The target is a bacterial transcriptional regulator of the Spx/MgsR family.

Target sequence: MKVYGIKNCDTVKKALKFLEENKIDYTFVDYKKTPPTKSDIARWKKEFGELPVNKRGPTFRKIKDAFEAASAAEKVQLLIDNTSAIKRPLVEVDGKAILLGFDASEWSAKL

Starting nanobody, numbered sequentially along its chain: QVQLVESGGGLVQPGRSLRLSCAASGYSFGLLYSAWYRQAPGKQRELVASINVLGSTNYADSVKGRFTISRDNGKNTVYLQMNSLKPEDTAVYYCNVGYKVYWGQGTQVTVSS

Structure prediction before any mutation:
């Protein structure tokens, strides 16, 4: 199980605590240390039906005009270049993304 | 490579019982989410029963009180106990381990006089 996110994000910290309290083994992948590839984002878009964008944060507000004007390929590159605009946490099991964002009820139902 | 081996399907008379088993191999950290789905001819695949990491269970309304999901993490095996079987339960039953991640090939259950 891989958990993608940003180490200092409060929502990510809550999610990791949930996994640890339930004795679920995971590998954490920090977006800031290891930015996602184009292939990662394409996979996530396919599995969730949309790009995993954190529209409520200051990073997205800085890139909003460029992002809205961008082609599909350019939107992917904007997320890679601005990883704080990527929605988190994201959970994969053996390369399949199954959870995006932390909700204790959803995580309890799907884990 | 993860493999799921389903067993216990077959032809039975109405009112009888069957127990399905799904043995997982190549799964290294015990079973987390596990579920049984079914698909009748010409119908969409539907969730029958699930069991999550906390051991909490969920059932389709059509099987509540008749079917019981369980698992044995020591054996990496998921079970579906099917009691009071009805012709409407006739379907191919699929094991799912990891929320929609791993699927078995399915086992036929036929309930007929």
């Amino acid at each position: 199980m891989k958990v993608y996110g940003i180490k200092n994000c409060d929502t990510v910290k809550k999610a990791l605590k949930f996994l640890e309290e339930n004795k679920i083994d995971y590998t954490f992948v920090d977006y800031k240390k290891t930015p996602p590839t184009k292939s990662d984002i394409a996979r996530w878009k396919k599995e969730f039906g949309e790009l995993p964008v954190n529209k409520r944060g200051p990073t997205f507000r800085k890139i909003k005009d460029a992002f809205e004007a961008a082609s599909a390929a350019e939107k992917v590159q904007l997320l890679i270049d601005n990883t704080s605009a990527i929605k988190r946490p994201l959970v994969e099991v053996d390369g399949k993304a199954i959870l995006l964002g932390f909700d204790a009820s959803e995580w309890s139902a799907k884990l | 490579q993860v493999q799921l081996v389903e067993s216990g399907g077959g032809l039975v008379q109405p009112g009888r019982s069957l127990r399905l088993s799904c043995a997982a191999s190549g799964y290294s950290f015990g079973l987390l989410y596990s579920a049984w789905y079914r698909q009748a001819p010409g119908k969409q695949r539907e969730l029958v029963a699930s069991i999550n990491v906390l051991g909490s269970t969920n059932y389709a309304d059509s099987v509540k009180g008749r079917f019981t999901i369980s698992r044995d993490n020591g054996k990496n095996t998921v079970y579906l106990q099917m009691n009071s079987l009805k012709p409407e339960d006739t379907a191919v039953y699929y094991c799912n381990v990891g929320y929609k991640v791993y699927w078995g090939q399915g086992t036929q259950v036929t309930v007929s006089s």

All structures and outcomes below are computed predictions, plausible but unconfirmed by measurement.

## Mutant 1

Problem: In the binder's CDR2 loop, Asn52 touches target Ser108 and Ala109 and hydrogen-bonds to the Ser108 backbone, while Leu54 grazes target Asn22 and Ser108. What does Asn52Glu/Leu54Phe do?

Solution: Predicted affinity is far lower, so the starting design remains the baseline. No reliable binding pose emerges. Glutamate cannot donate asparagine's hydrogen bond, which may matter, but either replacement could be responsible.

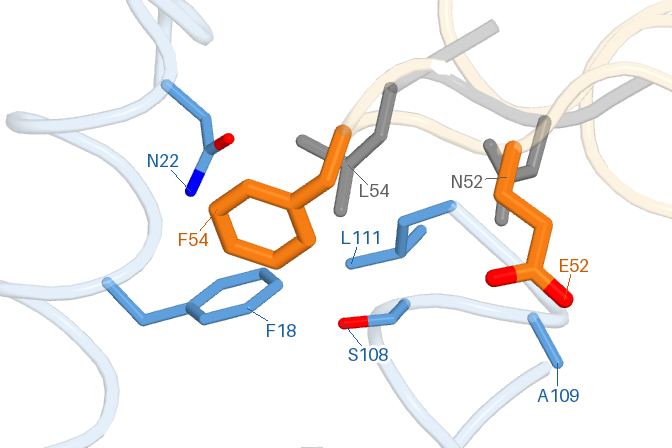
Asn52Glu/Leu54Phe near target Asn22, Ser108 and Ala109, with old side chains gray, new ones orange and target residues blue. In every panel, a dashed line is a polar contact in that particular model; the description keeps to bonds found in a majority of the models.

## Mutant 2

Problem: In CDR3, Gly98 has no stable contact, and Val101 rests against target Val93 and Lys96. How does Gly98Leu/Val101Trp fare?

Solution: The pair is expected to help and becomes the baseline. Leu98 meets target Val93, Lys96 and Ile98, and Trp101 meets Glu47, Lys96 and Ile98. The larger side chains probably cover these target strands better, though the pose also shifts and neither replacement earns sole credit.

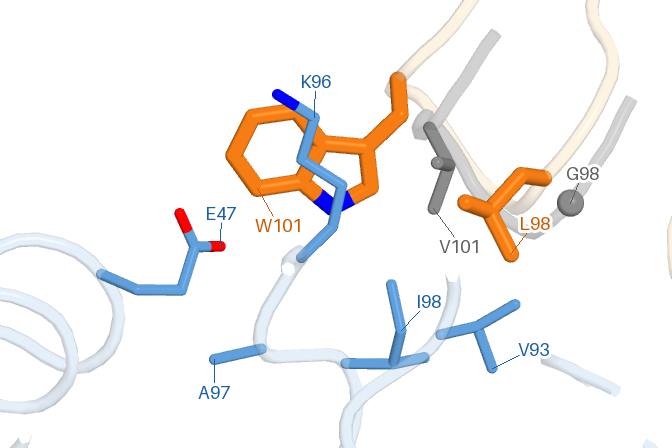
Gly98Leu/Val101Trp with target Glu47, Val93, Lys96 and Ile98.

## Mutant 3

Problem: CDR2's Val53 touches target Ile24 and Leu111, sharing a backbone hydrogen bond with the latter. Leu54 now leans on target Asn22. What follows from Val53Phe/Leu54Arg?

Solution: Predicted affinity is higher, and both replacements carry forward. Phe53 keeps valine's contacts and adds target Phe18, Asn22 and Ser108, while Arg54 hydrogen-bonds to the last two. The ring plausibly fills space between the target's helices as arginine engages the polar rim.

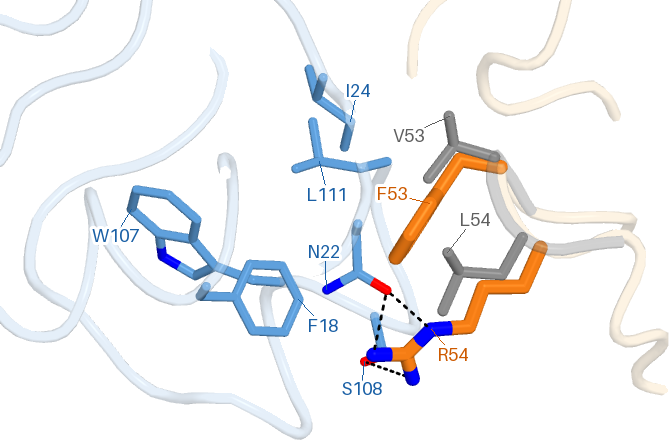
Val53Phe/Leu54Arg with target Phe18, Asn22, Ile24, Ser108 and Leu111.

## Mutant 4

Problem: Binder Phe53 sits among target Phe18, Asn22, Ile24, Ser108 and Leu111. What happens with Phe53Leu?

Solution: This is expected to hurt, and the baseline stands. Leucine preserves the backbone bond but loses target Phe18 and Ser108, suggesting that a smaller hydrophobic side chain underfills the site.

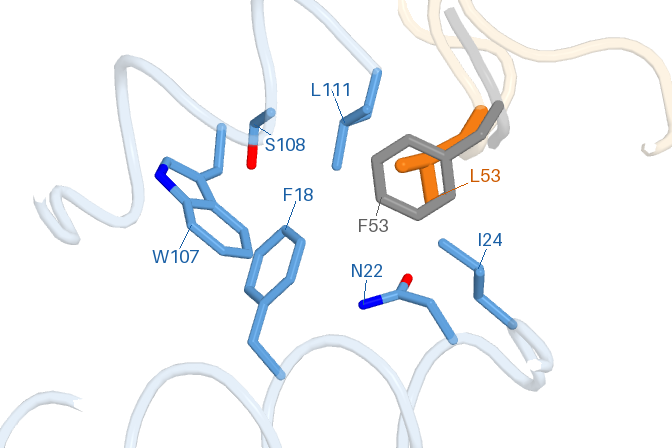
Phe53Leu with target Phe18, Ile24, Ser108 and Leu111.

## Mutant 5

Problem: Tyr27 in CDR1 touches target Asp94, and Leu98 covers target Val93, Lys96 and Ile98. How does Tyr27Thr/Leu98Arg compare?

Solution: It is predicted to be very damaging and is dropped. Arg98 forms a salt bridge with target Asp94 but leaves Lys96 and Ile98. Thr27 has no lasting contact, and binder Tyr102 loses its hydrogen bond to Asp94. The charge pair apparently cannot repay these losses.

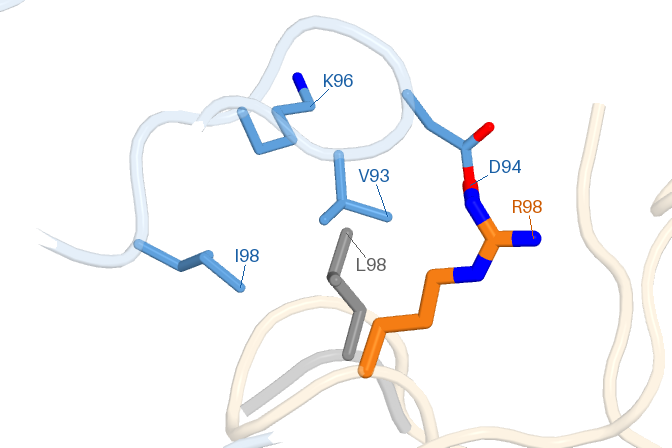
Leu98Arg with target Val93, Asp94, Lys96 and Ile98.

## Mutant 6

Problem: Binder Phe53 lies beside target Phe18 and Ile24, while Trp101 touches target Glu47 and Lys96 and hydrogen-bonds to the Ala97 backbone. What does Phe53His/Trp101Tyr bring?

Solution: Predicted affinity is lower, leaving the baseline unchanged. His53 keeps its neighbours and adds hydrogen bonds to target Asn22 and Leu111. Tyr101 retains the Ala97 bond and trades Glu47 for Ile98. The contacts offer no clear explanation, though burying polar histidine or shrinking the ring at 101 may be costly.

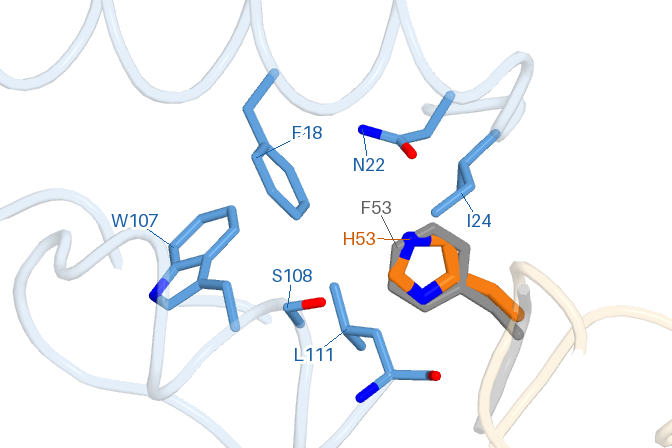
Phe53His with target Phe18, Asn22, Ile24 and Leu111.

## Mutant 7

Problem: Binder Asn52 bonds to the target's Ser108 backbone, and Leu98 lies across target Val93, Lys96 and Ile98. What about Asn52Leu/Leu98Pro?

Solution: The pair is expected to hurt badly and is discarded. Its placement on the target is uncertain. Leucine removes a hydrogen-bond donor and proline may distort CDR3, but their effects cannot be separated.

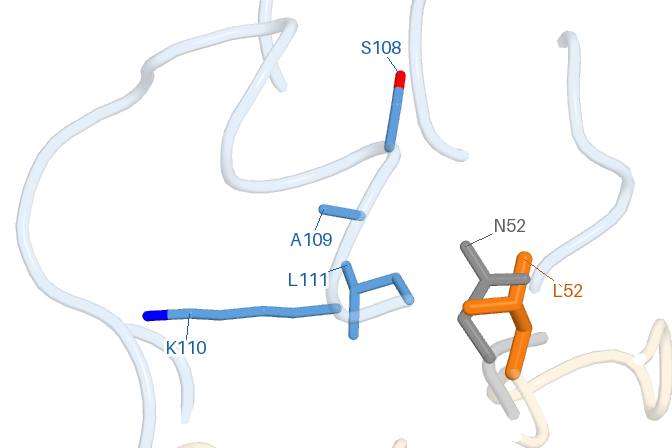
Asn52Leu with target Ser108, Ala109, Lys110 and Leu111.

## Mutant 8

Problem: Leu32 in CDR1 contacts target Val93 and Leu111. What is the effect of Leu32Ile?

Solution: It is predicted to be tolerated, with no real gain, so the baseline keeps leucine. Ile32 holds Val93 but loses Leu111, and binder Arg54 loses its bond to target Ser108. Similar size and hydrophobicity seem sufficient here.

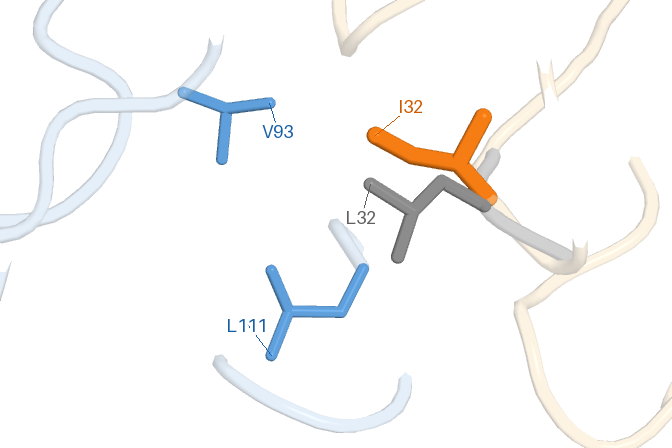
Leu32Ile with target Val93 and Leu111.

## Mutant 9

Problem: Next door in CDR1, Leu31 has no consistent target contact. How does Leu31Ile turn out?

Solution: It is predicted to be advantageous and joins the baseline. Ile31 only brushes target Asn22, Ile24 and Leu111, which hardly explains the gain. Binder Tyr27 now also reaches target Val93, so a subtle adjustment of the loop may contribute.

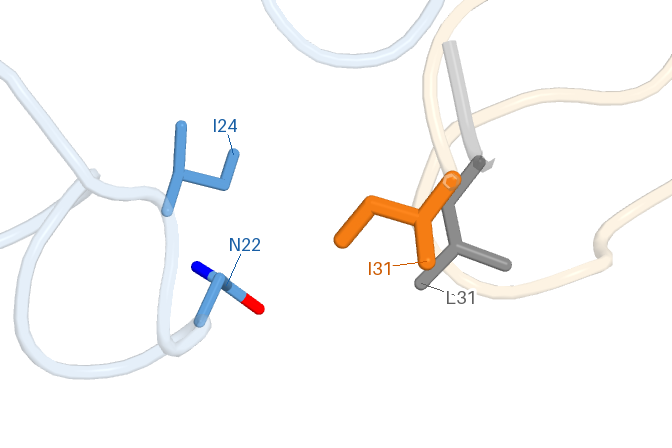
Leu31Ile with target Asn22 and Ile24.

## Mutant 10

Problem: In CDR3, Leu98 touches target Val93, Lys96 and Ile98, while Tyr102 rests on target Asp94 and Lys96 and hydrogen-bonds to Asp94. What does Leu98Met/Tyr102Gln do?

Solution: Predicted affinity is much lower, and neither replacement is kept. No dependable pose is found. Perhaps these flexible side chains cover the target less effectively than a branched one and a ring.

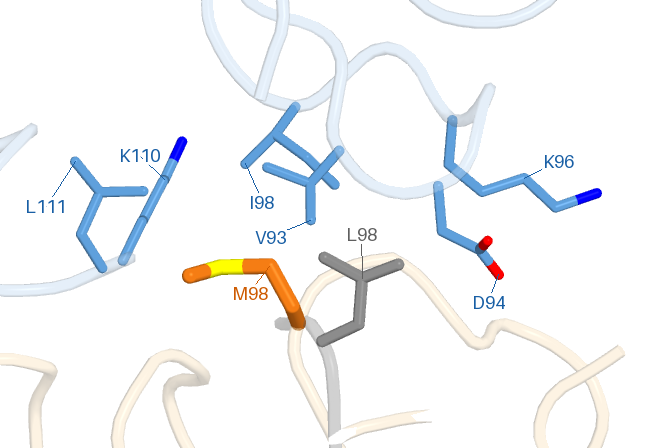
Leu98Met, overlaid on the baseline pose, with target Val93, Lys96 and Ile98.

## Mutant 11

Problem: Binder Tyr27 lies against target Val93 and Asp94. Where does Tyr27Ser lead?

Solution: It is expected to hurt severely, so tyrosine stays. Ser27 makes no steady contact, probably because it is too short. Binder Phe29 takes up both target residues, apparently without compensating.

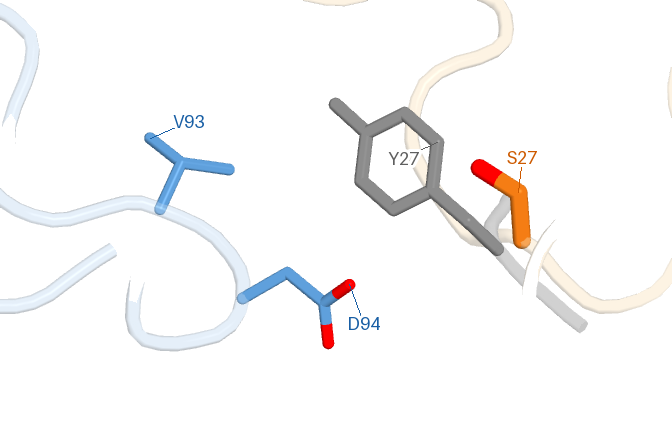
Tyr27Ser with target Val93 and Asp94.

## Mutant 12

Problem: Binder Tyr27 and Tyr102 both meet target Asp94, and also touch Val93 and Lys96 respectively. How does Tyr27His/Tyr102Leu fare?

Solution: The pair is predicted to be highly damaging, and the baseline holds. His27 hydrogen-bonds to Asp94 but loses Val93, Leu102 disengages, and Trp101 loses its bond to target Ala97. The tyrosines may jointly steady the binder around Asp94.

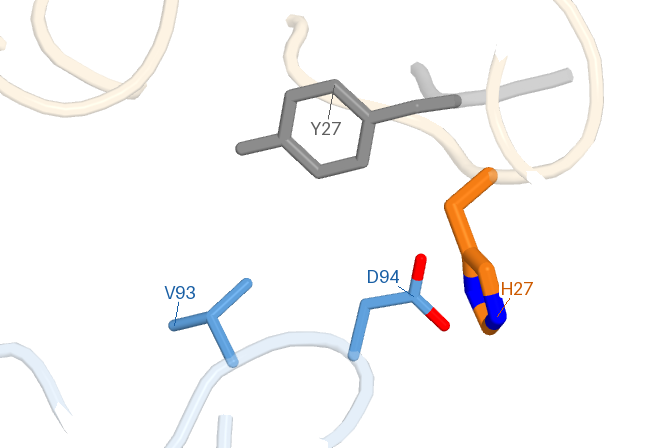
Tyr27His with target Val93 and Asp94.

## Mutant 13

Problem: CDR1's Tyr33 covers target Ala109, Lys110 and Leu111, with a backbone hydrogen bond to Leu111. What comes of Tyr33Glu?

Solution: Predicted affinity is far lower, so Tyr33 remains. The mutant has no convincing pose. Although glutamate could in principle pair with Lys110, this end of the target seems to prefer a broad ring.

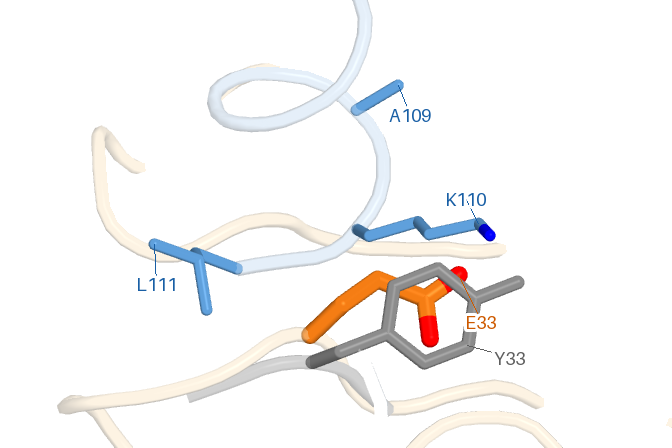
Tyr33Glu with target Ala109, Lys110 and Leu111.

## Mutant 14

Problem: Binder Trp101 now touches target Glu47, Lys96 and Ile98 and bonds to the Ala97 backbone. What does Trp101Asp change?

Solution: It is expected to hurt greatly and is set aside. Without a trustworthy pose, contacts cannot be read. Aspartate lacks the indole's surface and hydrogen-bond donor, and might repel Glu47.

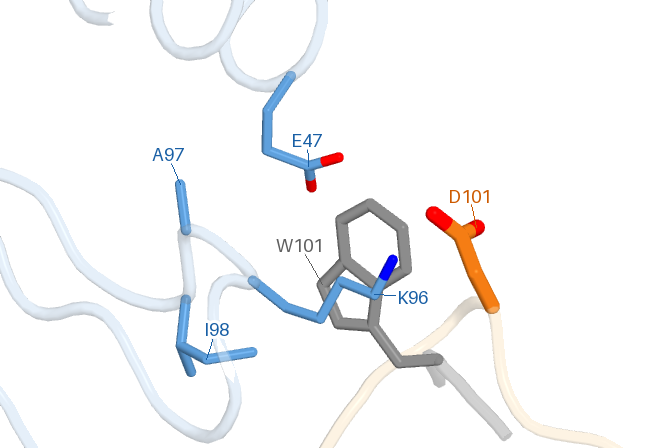
Trp101Asp, overlaid on the baseline pose, with target Glu47, Lys96, Ala97 and Ile98.

## Mutant 15

Problem: Tyr99 in CDR3 leans on target Lys110. How does Tyr99Leu compare?

Solution: Predicted affinity is lower, and the baseline is retained. Leu99 keeps Lys110 and adds target Ile98, and binder Lys100 gains a salt bridge to target Glu47. However, Trp101 loses target Glu47 and Ala97, and Tyr102 loses target Lys96. Disturbing these neighbours probably outweighs the gains.

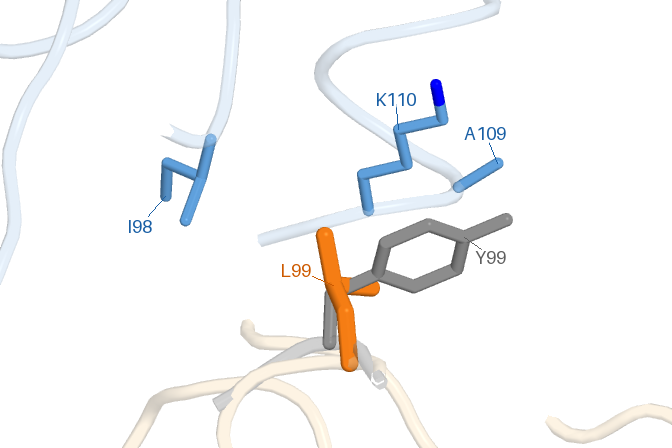
Tyr99Leu with target Ile98, Ala109 and Lys110.

## Mutant 16

Problem: Binder Phe53 nestles among target Phe18, Ile24 and Leu111, and Tyr102 hydrogen-bonds to target Asp94. What follows from Phe53Tyr/Tyr102Leu?

Solution: The pair is predicted to be very damaging and is not adopted. The binding pose is unresolved. Tyr102Leu also features in mutant 12, making it a suspect, but the added hydroxyl at 53 could also fit poorly.

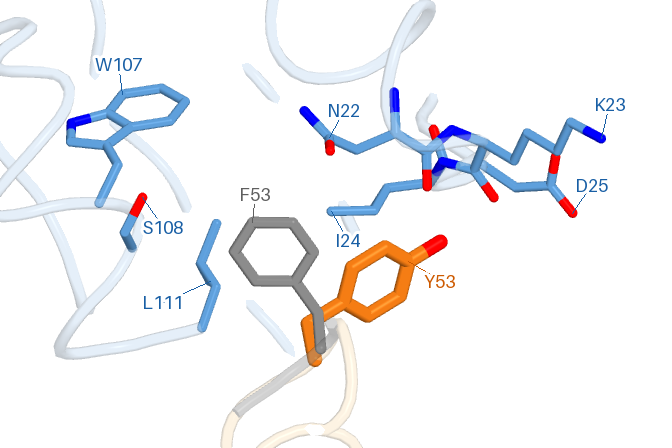
Phe53Tyr, overlaid on the baseline pose, with target Asn22, Ile24, Ser108 and Leu111.

## Mutant 17

Problem: Binder Trp101 spans target Glu47, Lys96, Ala97 and Ile98. What happens with Trp101Gly?

Solution: Predicted affinity is much lower, so tryptophan stays. Gly101 merely grazes Lys96, although binder Tyr99 gains a hydrogen bond to target Lys110. Together with the aspartate result, this suggests that the large ring itself matters.

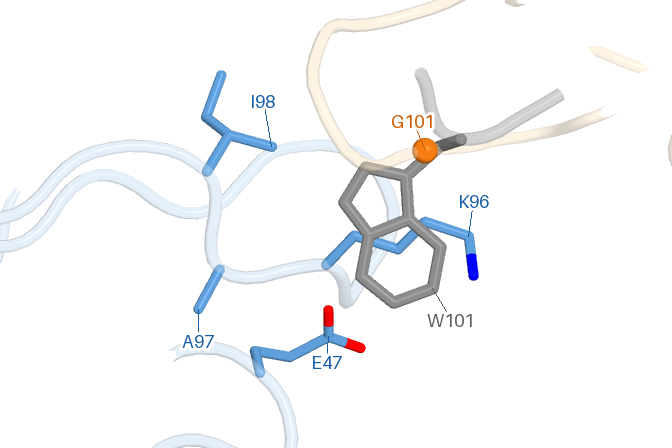
Trp101Gly with target Glu47, Lys96, Ala97 and Ile98.

## What the predictions favor

The best design carries Leu31Ile/Val53Phe/Leu54Arg/Gly98Leu/Val101Trp. Its predicted affinity is far higher than the starting design's, and its interface is modelled with moderate confidence.

Final sequence: QVQLVESGGGLVQPGRSLRLSCAASGYSFGILYSAWYRQAPGKQRELVASINFRGSTNYADSVKGRFTISRDNGKNTVYLQMNSLKPEDTAVYYCNVLYKWYWGQGTQVTVSS

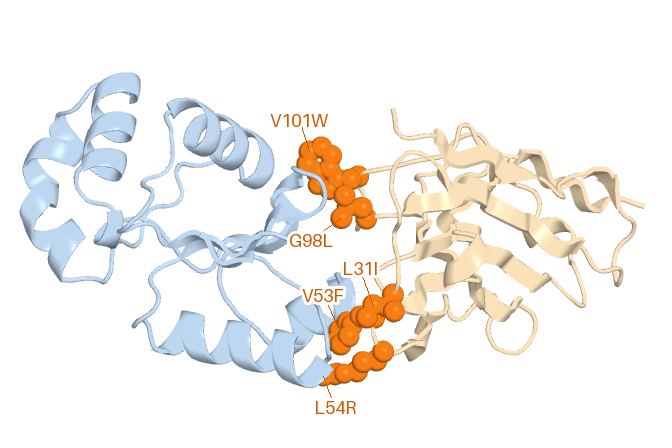
The final complex, with the target pale blue, the binder pale orange and the replaced side chains as orange spheres.

Along the target's Val93 to Ile98 stretch, the predictions favor broad hydrophobic and aromatic cover: binder Leu98 and Trp101 on the strands, with Tyr27 and Tyr102 around target Asp94. At the target's C-terminus, they favor binder Tyr33 and Tyr99 against Lys110, with backbone bonds from binder positions 33 and 53 to Leu111.

Near target Phe18 and Ile24, phenylalanine is the preferred residue tried at binder position 53, flanked by the hydrogen-bond donors Asn52 and Arg54. Isoleucine is favored at 31, while 32 accepts leucine or isoleucine.

The predictions argue against shrinking the interface aromatics, placing acidic side chains at 33 or 101, and giving up established packing for a new salt bridge or hydrogen bond.